# Reshaping a minibinder for a cyanobacterial translational repressor

The target is the cytotoxic translational repressor of a toxin-antitoxin stability system from Cyanophyceae: MSIEVRYMRSFLADLRNIEDSAFQYVHNFVFVEFVEKPQLHCLPKLRQIDREGIFYRFTIDNYLIGIELKGEIVKFIRIIPMPDV

The starting design is a 94-residue minibinder: MRSFRELIERLRRHRNNPYIGDLAEVLLEQEDPIERIDPDDDEELAASIRRVVEPAQPEVARRRGISRDDPDLVIAAEYLVLKLFKYLKALRRQ

A model of the two together, with the target as the first chain:
């Protein structure tokens, strides 16, 4: 059983808007590191965020990333800056 | 400026997710301000915040004609919970 990774257009658009200093780190994690070894336990601070157990979020650097997990498919939905004070 | 109203007004201008502002608007319409939530325990605090934010999701869904399980709405609600948690924690340290 292998996990397939997909990306929504909204996610790709969000990625283009993140800070330059974070872009290479986030891009490398999402498109290279995770894709090479797509294991859910590698997603930092992964948490279920819906009632049905389909949508999750994790955090990397100063960003919150929303994903859909359905069967063997992980779909990246959005990137939002982590809330600050 | 640390009032809940001022925080929510800033979030209404947030453009990274389409529903953060909508959720913030619903929270501003509530009679009791979230600022009264003050459990000492972090888990209880987060749970109390979620209880306030959770009813706003179906109301936003109704206003926008979308599912309450719309992925952008669900993600926006989680963002708001995290933001309010950080806000209240910072407020209590002062």
């Amino acid at each position: 059983m292998s996990i397939e990774v997909r990306y929504m257009r909204s996610f790709l658009a969000d990625l283009r808007n993140i800070e330059d200093s974070a872009f290479q780190y986030v891009h490398n994690f999402v498109f290279v590191e995770f894709v090479e070894k797509p294991q859910l336990h590698c997603l930092p601070k992964l948490r279920q965020i819906d009632r049905e157990g389909i949508f999750y979020r994790f955090t990397i650097d100063n960003y919150l990333i929303g994903i859909e997990l359905k069967g063997e498919i992980v779909k990246f939905i959005r990137i939002i800056p982590m809330p600050d004070v | 400026m640390r009032s809940f109203r001022e925080l929510i007004e800033r979030l209404r201008r947030h453009r990274n997710n389409p529903y953060i502002g909508d959720l913030a608007e619903v929270l501003l319409e509530q009679e009791d301000p979230i600022e009264r939530i003050d459990p000492d325990d972090d888990e209880e605090l987060a749970a109390s915040i979620r209880r306030v934010v959770e009813p706003a999701q179906p109301e936003v869904a109704r206003r926008r004609g979308i599912s309450r399980d719309d992925p952008d709405l669900v993600i926006a609600a989680e963002y708001l919970v995290l933001k309010l948690f950080k806000y209240l924690k910072a407020l209590r340290r002062q």

The site is a stretch of target strands and loops, where hydrophobic I49, F55, I77, I80 and P83 lie among positively charged R47, R51, R57 and R78. The binder meets it mainly with helix 4.

All structures and binding effects here are computed, not measured in a laboratory. Each variant is made from, and compared with, the baseline, meaning the best design so far.

## N16I and Y79D

With N16I and Y79D, predicted binding goes down sharply, and the binder can no longer be placed reliably. Its loop residue N16 only grazes the target in the baseline, whereas Y79 in helix 4 rests against target I80 and P83. Putting a charge on that hydrophobic patch is the likelier problem, though the substitutions are not tested separately.

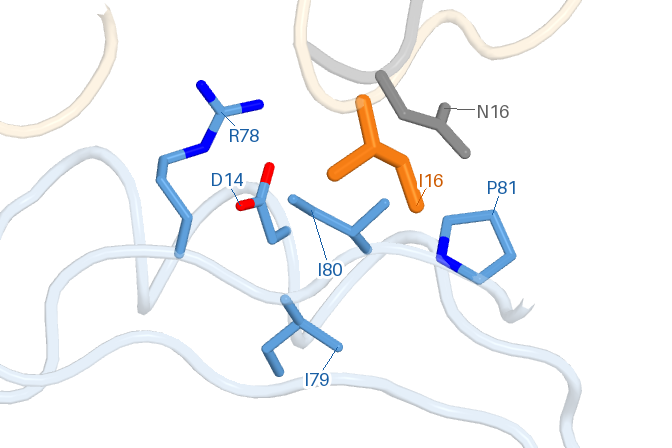
N16I near target D14, R78, I79, I80 and P81, with the old side chain gray, the new one orange and target residues blue. Throughout, dashed lines are the polar contacts of just the one model drawn; the text follows the consensus of the predictions, so the two can differ.

## I75S and L82E

Introduced into the baseline, I75S and L82E produce a large loss in predicted binding, with no dependable pose. In the original helix 4, I75 nestles against target G66, I77 and R78, and L82 meets target P83. A small polar serine and a charged glutamate probably both suit these surfaces poorly.

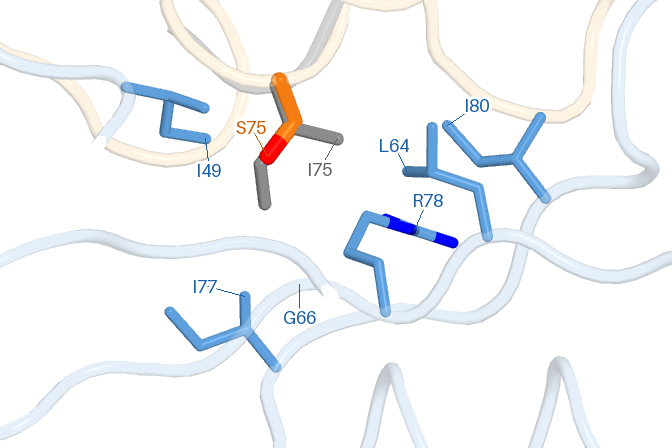
I75S, laid onto the earlier pose, among target I49, L64, G66, I77, R78 and I80.

## D69Y

Incorporating D69Y is predicted to reduce affinity greatly, leaving the binder's placement uncertain. The original loop aspartate only brushes target E52 and F55, so contacts do not explain the loss. A bulky ring might disturb the loop leading into helix 4.

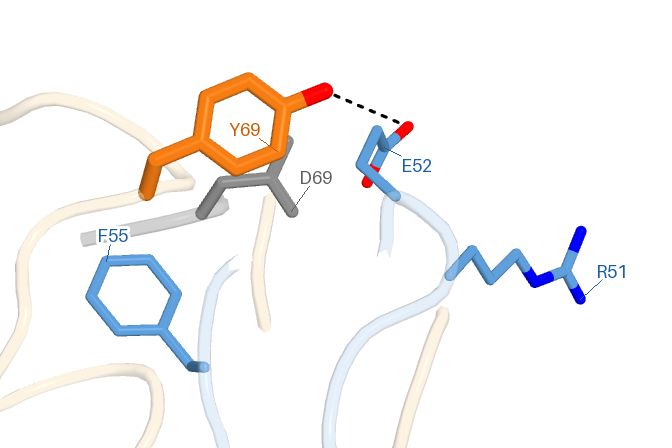
D69Y beside target R51, E52 and F55.

## R50I

Computed against the baseline, R50I is strongly negative for binding. R50 in helix 3 lies against target R47, close to the positive charges of both R47 and R57. Isoleucine would remove that repulsion, yet no convincing complex emerges, suggesting that the arginine contributes something else.

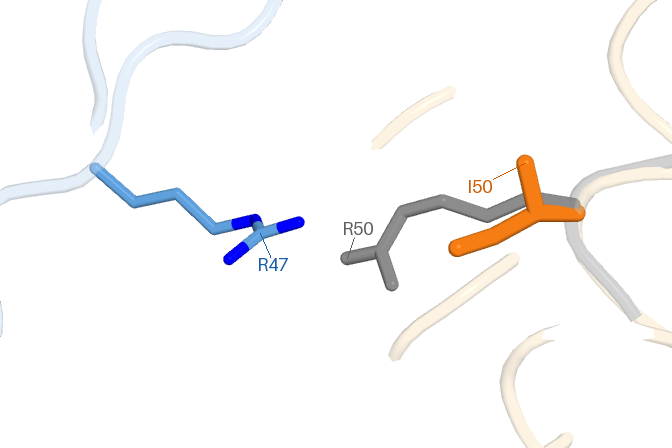
R50I, laid onto the earlier pose, beside target R47.

## R50V

For the R50V variant, the interface is predicted to bind far worse, again without a reliable pose. Valine and isoleucine both branch close to the backbone and favor helices less than arginine does. That, or losing the long polar side chain beside target R47, could explain both results.

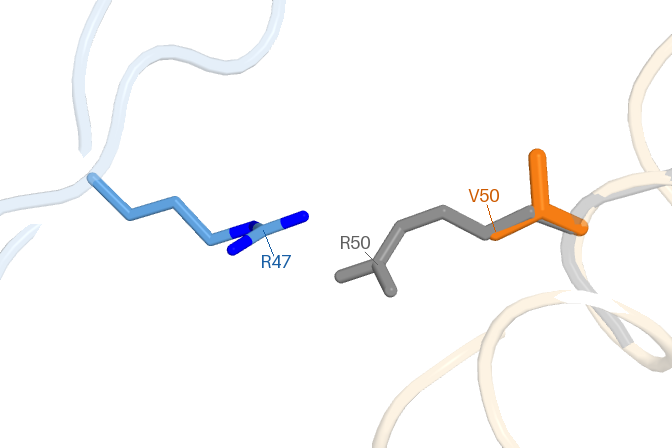
R50V, laid onto the earlier pose, beside target R47.

## R2P and A90K

With R2P and A90K, predicted binding goes up, and this variant becomes the baseline. In the N-terminal loop, P2 touches target V85, where arginine has no steady partner. In helix 4, K90 gives up alanine's faint contact with V85.

Nearby, binder Y79 gains target L64 and M82, binder L82 shifts from target P83 to R57, and binder K83 loses its packing with target P83 and its salt bridge to D84. The gain may reflect this resettling, and neither substitution can take sole credit.

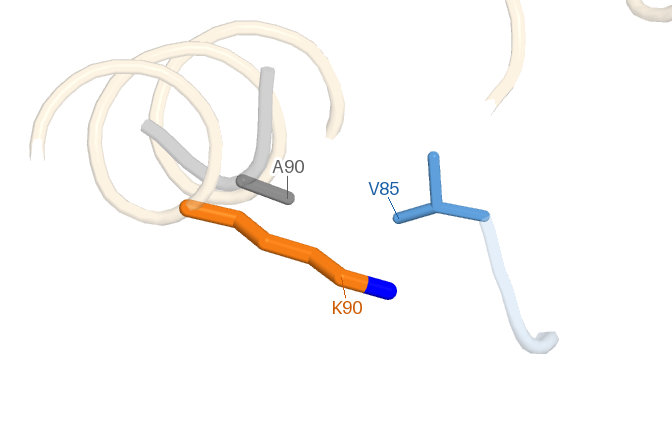
A90K near target V85.

## E78D

Introduced into the baseline, E78D produces a gain in predicted binding and is carried forward. This helix 4 residue keeps its contact with target I49 and its salt bridge to R57, but stops packing against that arginine.

Aspartate is one carbon shorter and may let the helix sit more comfortably while preserving the charge pair. Binder R50 no longer crowds the charge of target R57, and binder K83 regains its salt bridge, although contacts from binder N17 to target I80 and binder Y79 to target L64 drop away.

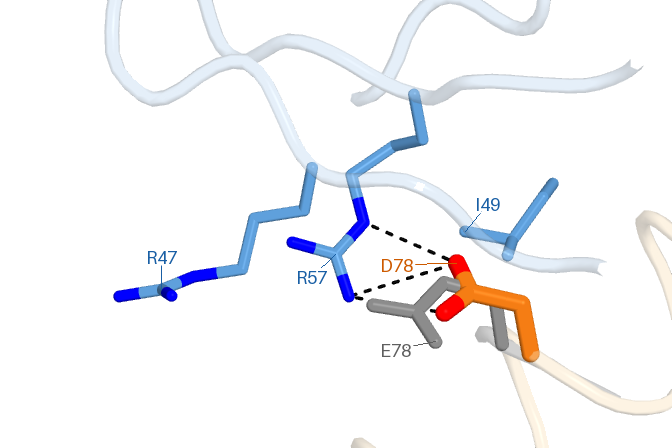
E78D with target R47, I49 and R57.

## A46R

Incorporating A46R is predicted to leave affinity about the same, so it is not kept. A46 in helix 3 has no steady target contact. Arginine brings a like charge near target R47, a cost that a flexible surface side chain can perhaps absorb.

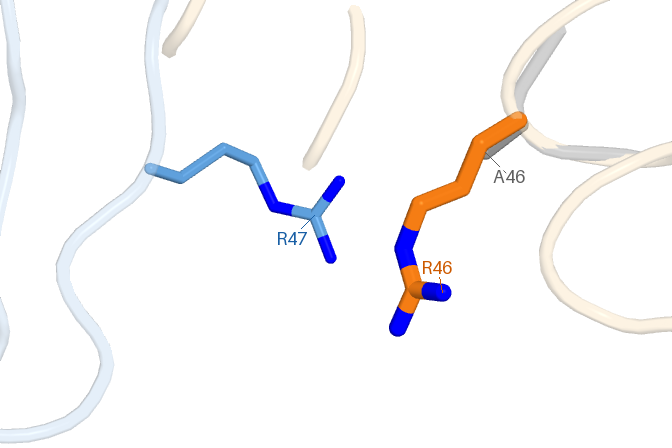
A46R near target R47.

## K83A

Computed against the baseline, K83A is positive for binding and is carried forward. The helix 4 lysine touches target P83, D84 and V85, with a salt bridge to D84 and a hydrogen bond to its backbone. Alanine keeps only the P83 contact.

Elsewhere, binder L7 reaches target V85, and target R78 gains a backbone hydrogen bond from binder N16 and packing from binder D72, while binder L82 leaves target R57. A smaller side chain may allow a better overall fit that outweighs the lost polar contacts.

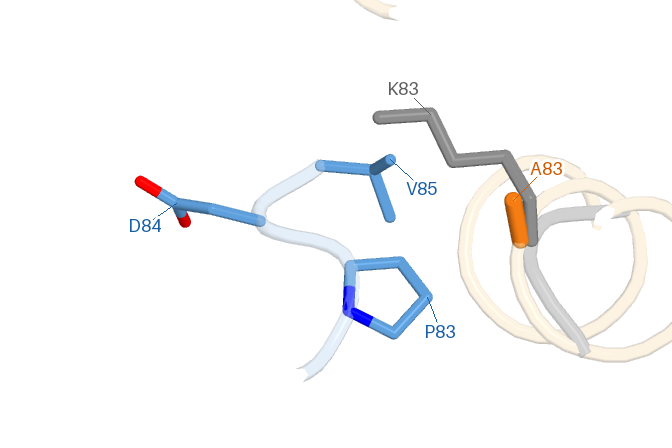
K83A beside target P83, D84 and V85.

## N17D and K90A

For the variant with N17D and K90A, the interface is predicted to bind worse. Binder loop position 17 skims target R78 and I80 either way. In the current baseline, however, K90 rests against target V85 and hydrogen bonds to its backbone, and alanine does neither. That is a plausible cause, but N17D may contribute, and binder D72 also loses its packing against target R78.

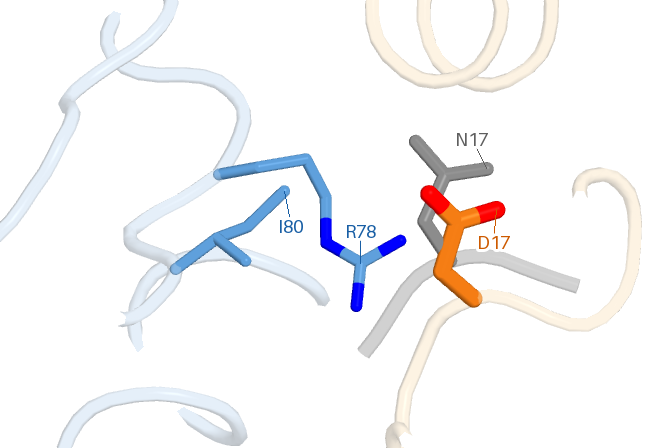
Binder N17D near target R78 and I80.

## D72Q

With D72Q, predicted binding stays put, and the baseline is unchanged. D72 in helix 4 forms a salt bridge with target R78. Glutamine still lies against R78 and hydrogen bonds to both it and target S10, apparently an even trade.

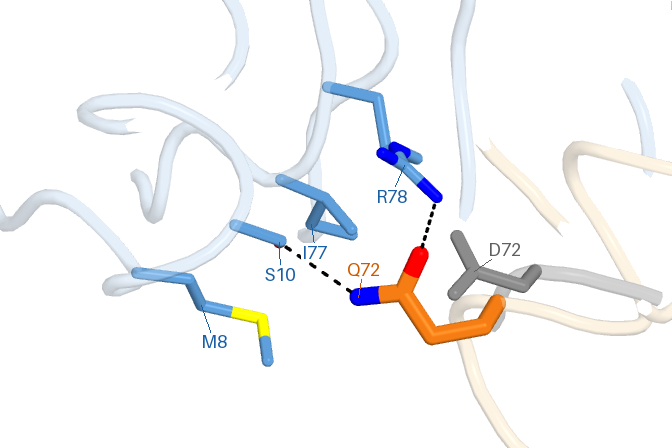
D72Q with target M8, S10, I77 and R78.

## D69S

Introduced into the baseline, D69S produces no net change in predicted binding and is not kept. Both residues just brush target F55. Set beside D69Y on the starting design, this suggests that the loop can spare its charge and that the trouble lies with tyrosine itself.

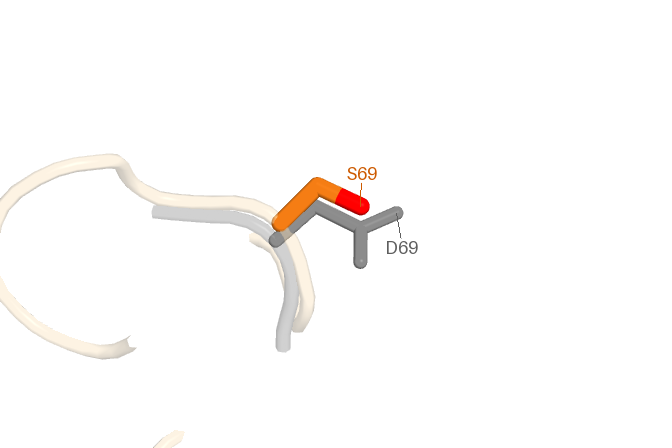
D69S, with no target residue close enough to be drawn.

## L7F and I75E

Incorporating L7F and I75E is expected to reduce affinity severely, and no trustworthy pose remains. L7 in helix 1 touches target V85, where phenylalanine might be too bulky. I75E puts a charge into the snug contact with target G66, I77 and R78. Both polar replacements of I75 accompany large losses, which points to a hydrophobic requirement, although each comes with a second substitution.

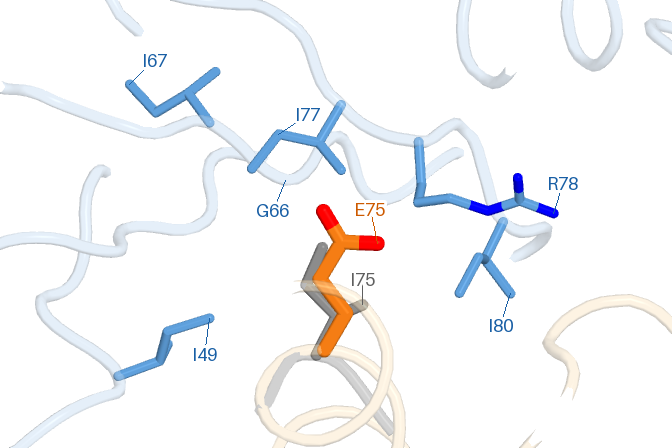
I75E, laid onto the earlier pose, among target I49, G66, I67, I77, R78 and I80.

## N17V

Computed against the baseline, N17V is flat for binding and is left behind. Valine makes firmer contact with target I80, and binder P18 meets target R78. Losing the hydrogen bond from binder N16 to target R78 and the salt bridge from binder E54 to target R51 may cancel those gains.

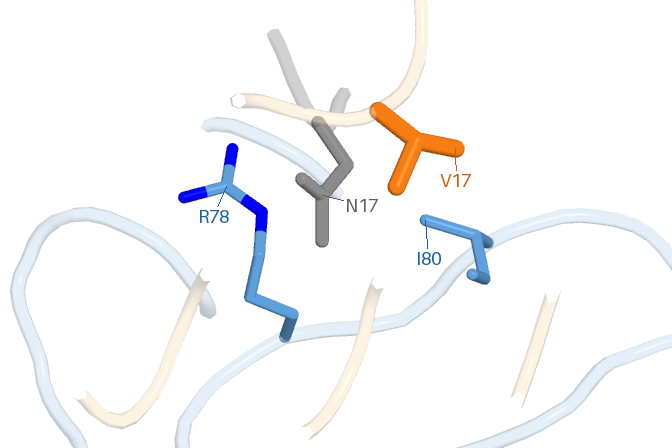
Binder N17V near target R78 and I80.

## N16Q and D69L

For the variant with N16Q and D69L, the interface is predicted to bind no differently, so the baseline stands. Q16 keeps the hydrogen bond to the backbone of target I79 and swaps packing against target D14 for a hydrogen bond. L69 remains peripheral, skimming target E52, I54 and F55. Binder R68 gains a salt bridge to target E52, perhaps offset by binder D72 losing its packing against target R78.

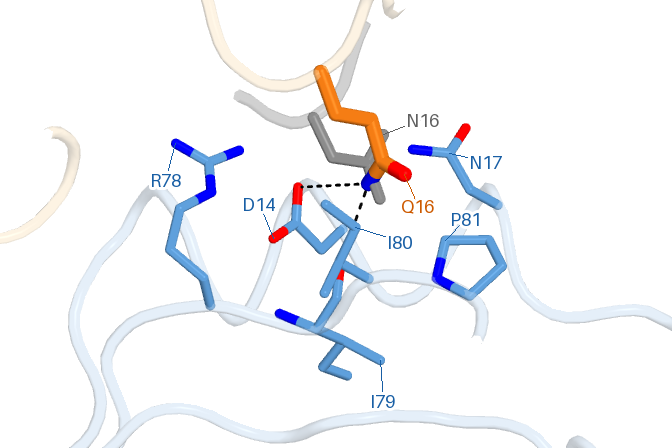
N16Q among target D14, N17, R78, I79, I80 and P81.

## R15A

With R15A, predicted binding holds level, and the substitution is not kept. The loop arginine has no steady target partner and alanine only grazes target I80, so there seems little to gain or lose.

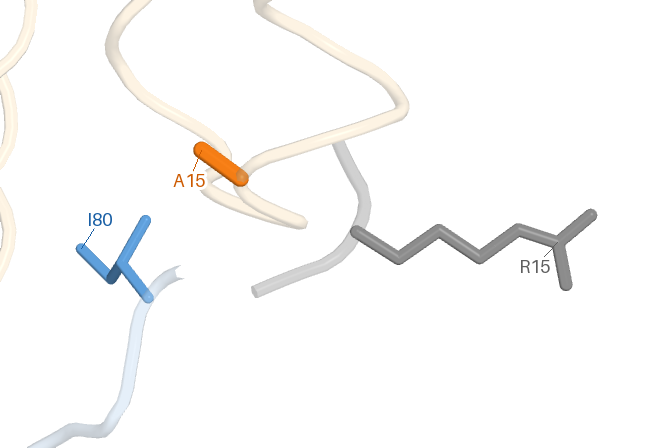
R15A near target I80, with the old binder laid onto the new pose.

## A46R and D72Q

Introduced together, A46R and D72Q produce no net change in predicted binding, and the baseline stays. Q72 again trades a salt bridge for hydrogen bonds to target S10 and R78. R46 now touches target R47, which also gains a salt bridge from binder E43. Repulsion between the two arginines may offset those additions.

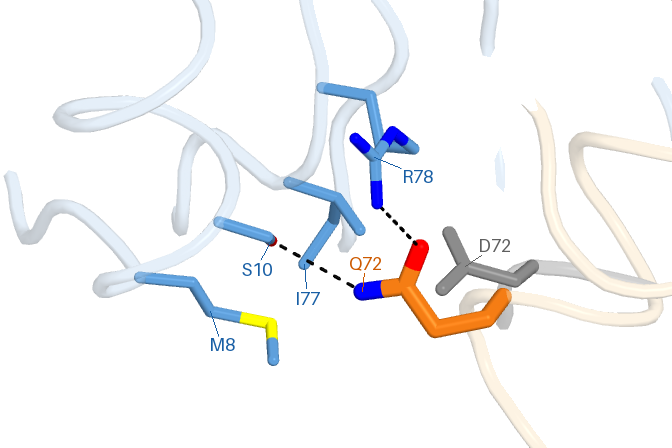
D72Q with target M8, S10, I77 and R78.

## Y87Q

Incorporating Y87Q is predicted to reduce affinity. Either residue at this helix 4 position makes only glancing contact with target V85, so the effect looks indirect. Binder N16 loses its hydrogen bond to target R78 and binder Y79 loses target L64, hinting that the ring helps hold the binder in shape.

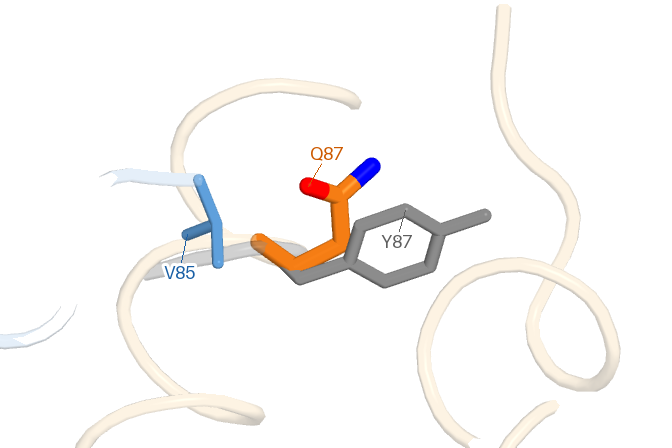
Y87Q near target V85.

## A46R on the current baseline

Computed against the baseline that now includes K83A, A46R is again flat for binding and is not kept. Where alanine makes no steady contact, arginine adds only a like charge near target R47.

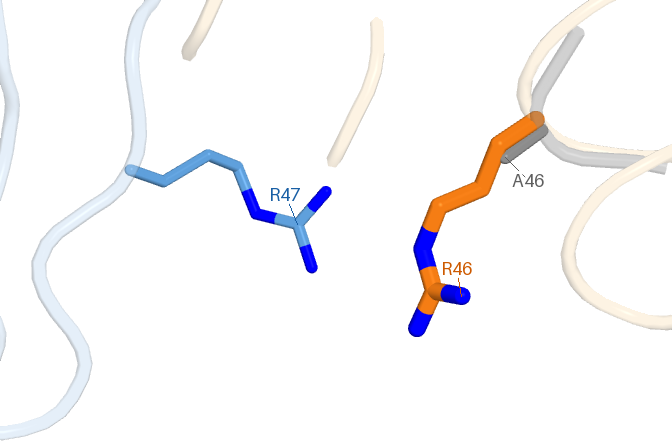
A46R near target R47.

## The final design

The best design carries R2P, E78D, K83A and A90K. It has a confidently modelled interface and is predicted to bind far better than the start.

Its sequence is: MPSFRELIERLRRHRNNPYIGDLAEVLLEQEDPIERIDPDDDEELAASIRRVVEPAQPEVARRRGISRDDPDLVIAADYLVLALFKYLKKLRRQ

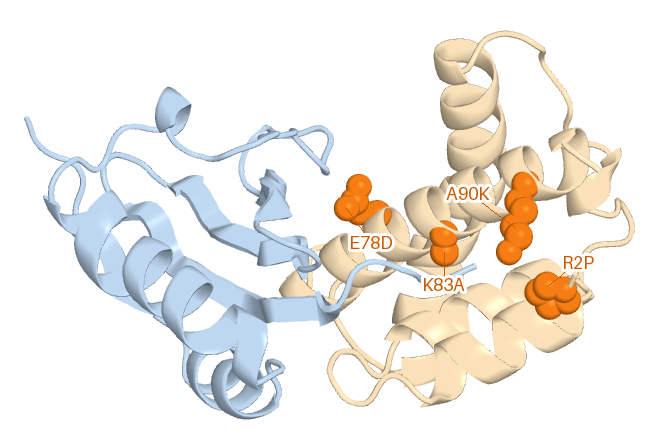
The final complex, with the target pale blue, the binder pale orange and side chains that differ from the start as orange spheres.

## What this target wants from a binder

The predictions favor a hydrophobic face along helix 4. Binder P71, V74 and I75 cover target I49, F55, G66 and I77, while binder Y79 and L82 cover target L64, I80 and P83. Avoid small polar or acidic replacements at binder positions 75, 79 and 82: every variant carrying one fares far worse, though all are double substitutions.

Around that face, the predictions favor polar partners for the target's arginines. Aspartate beats glutamate at binder position 78, opposite target R57, and aspartate or glutamine serves at position 72, opposite target R78. Along the target's C-terminal tail, alanine is preferred to lysine at binder position 83, while binder L7, K86 and K90 meet target V85.

The predictions also favor keeping binder R50 and Y87 and avoiding tyrosine at position 69, even though direct contacts give little warning of their importance. Binder positions 15, 16, 17 and 46 tolerate some change, but extra contacts at these edges bring no predicted gain in binding.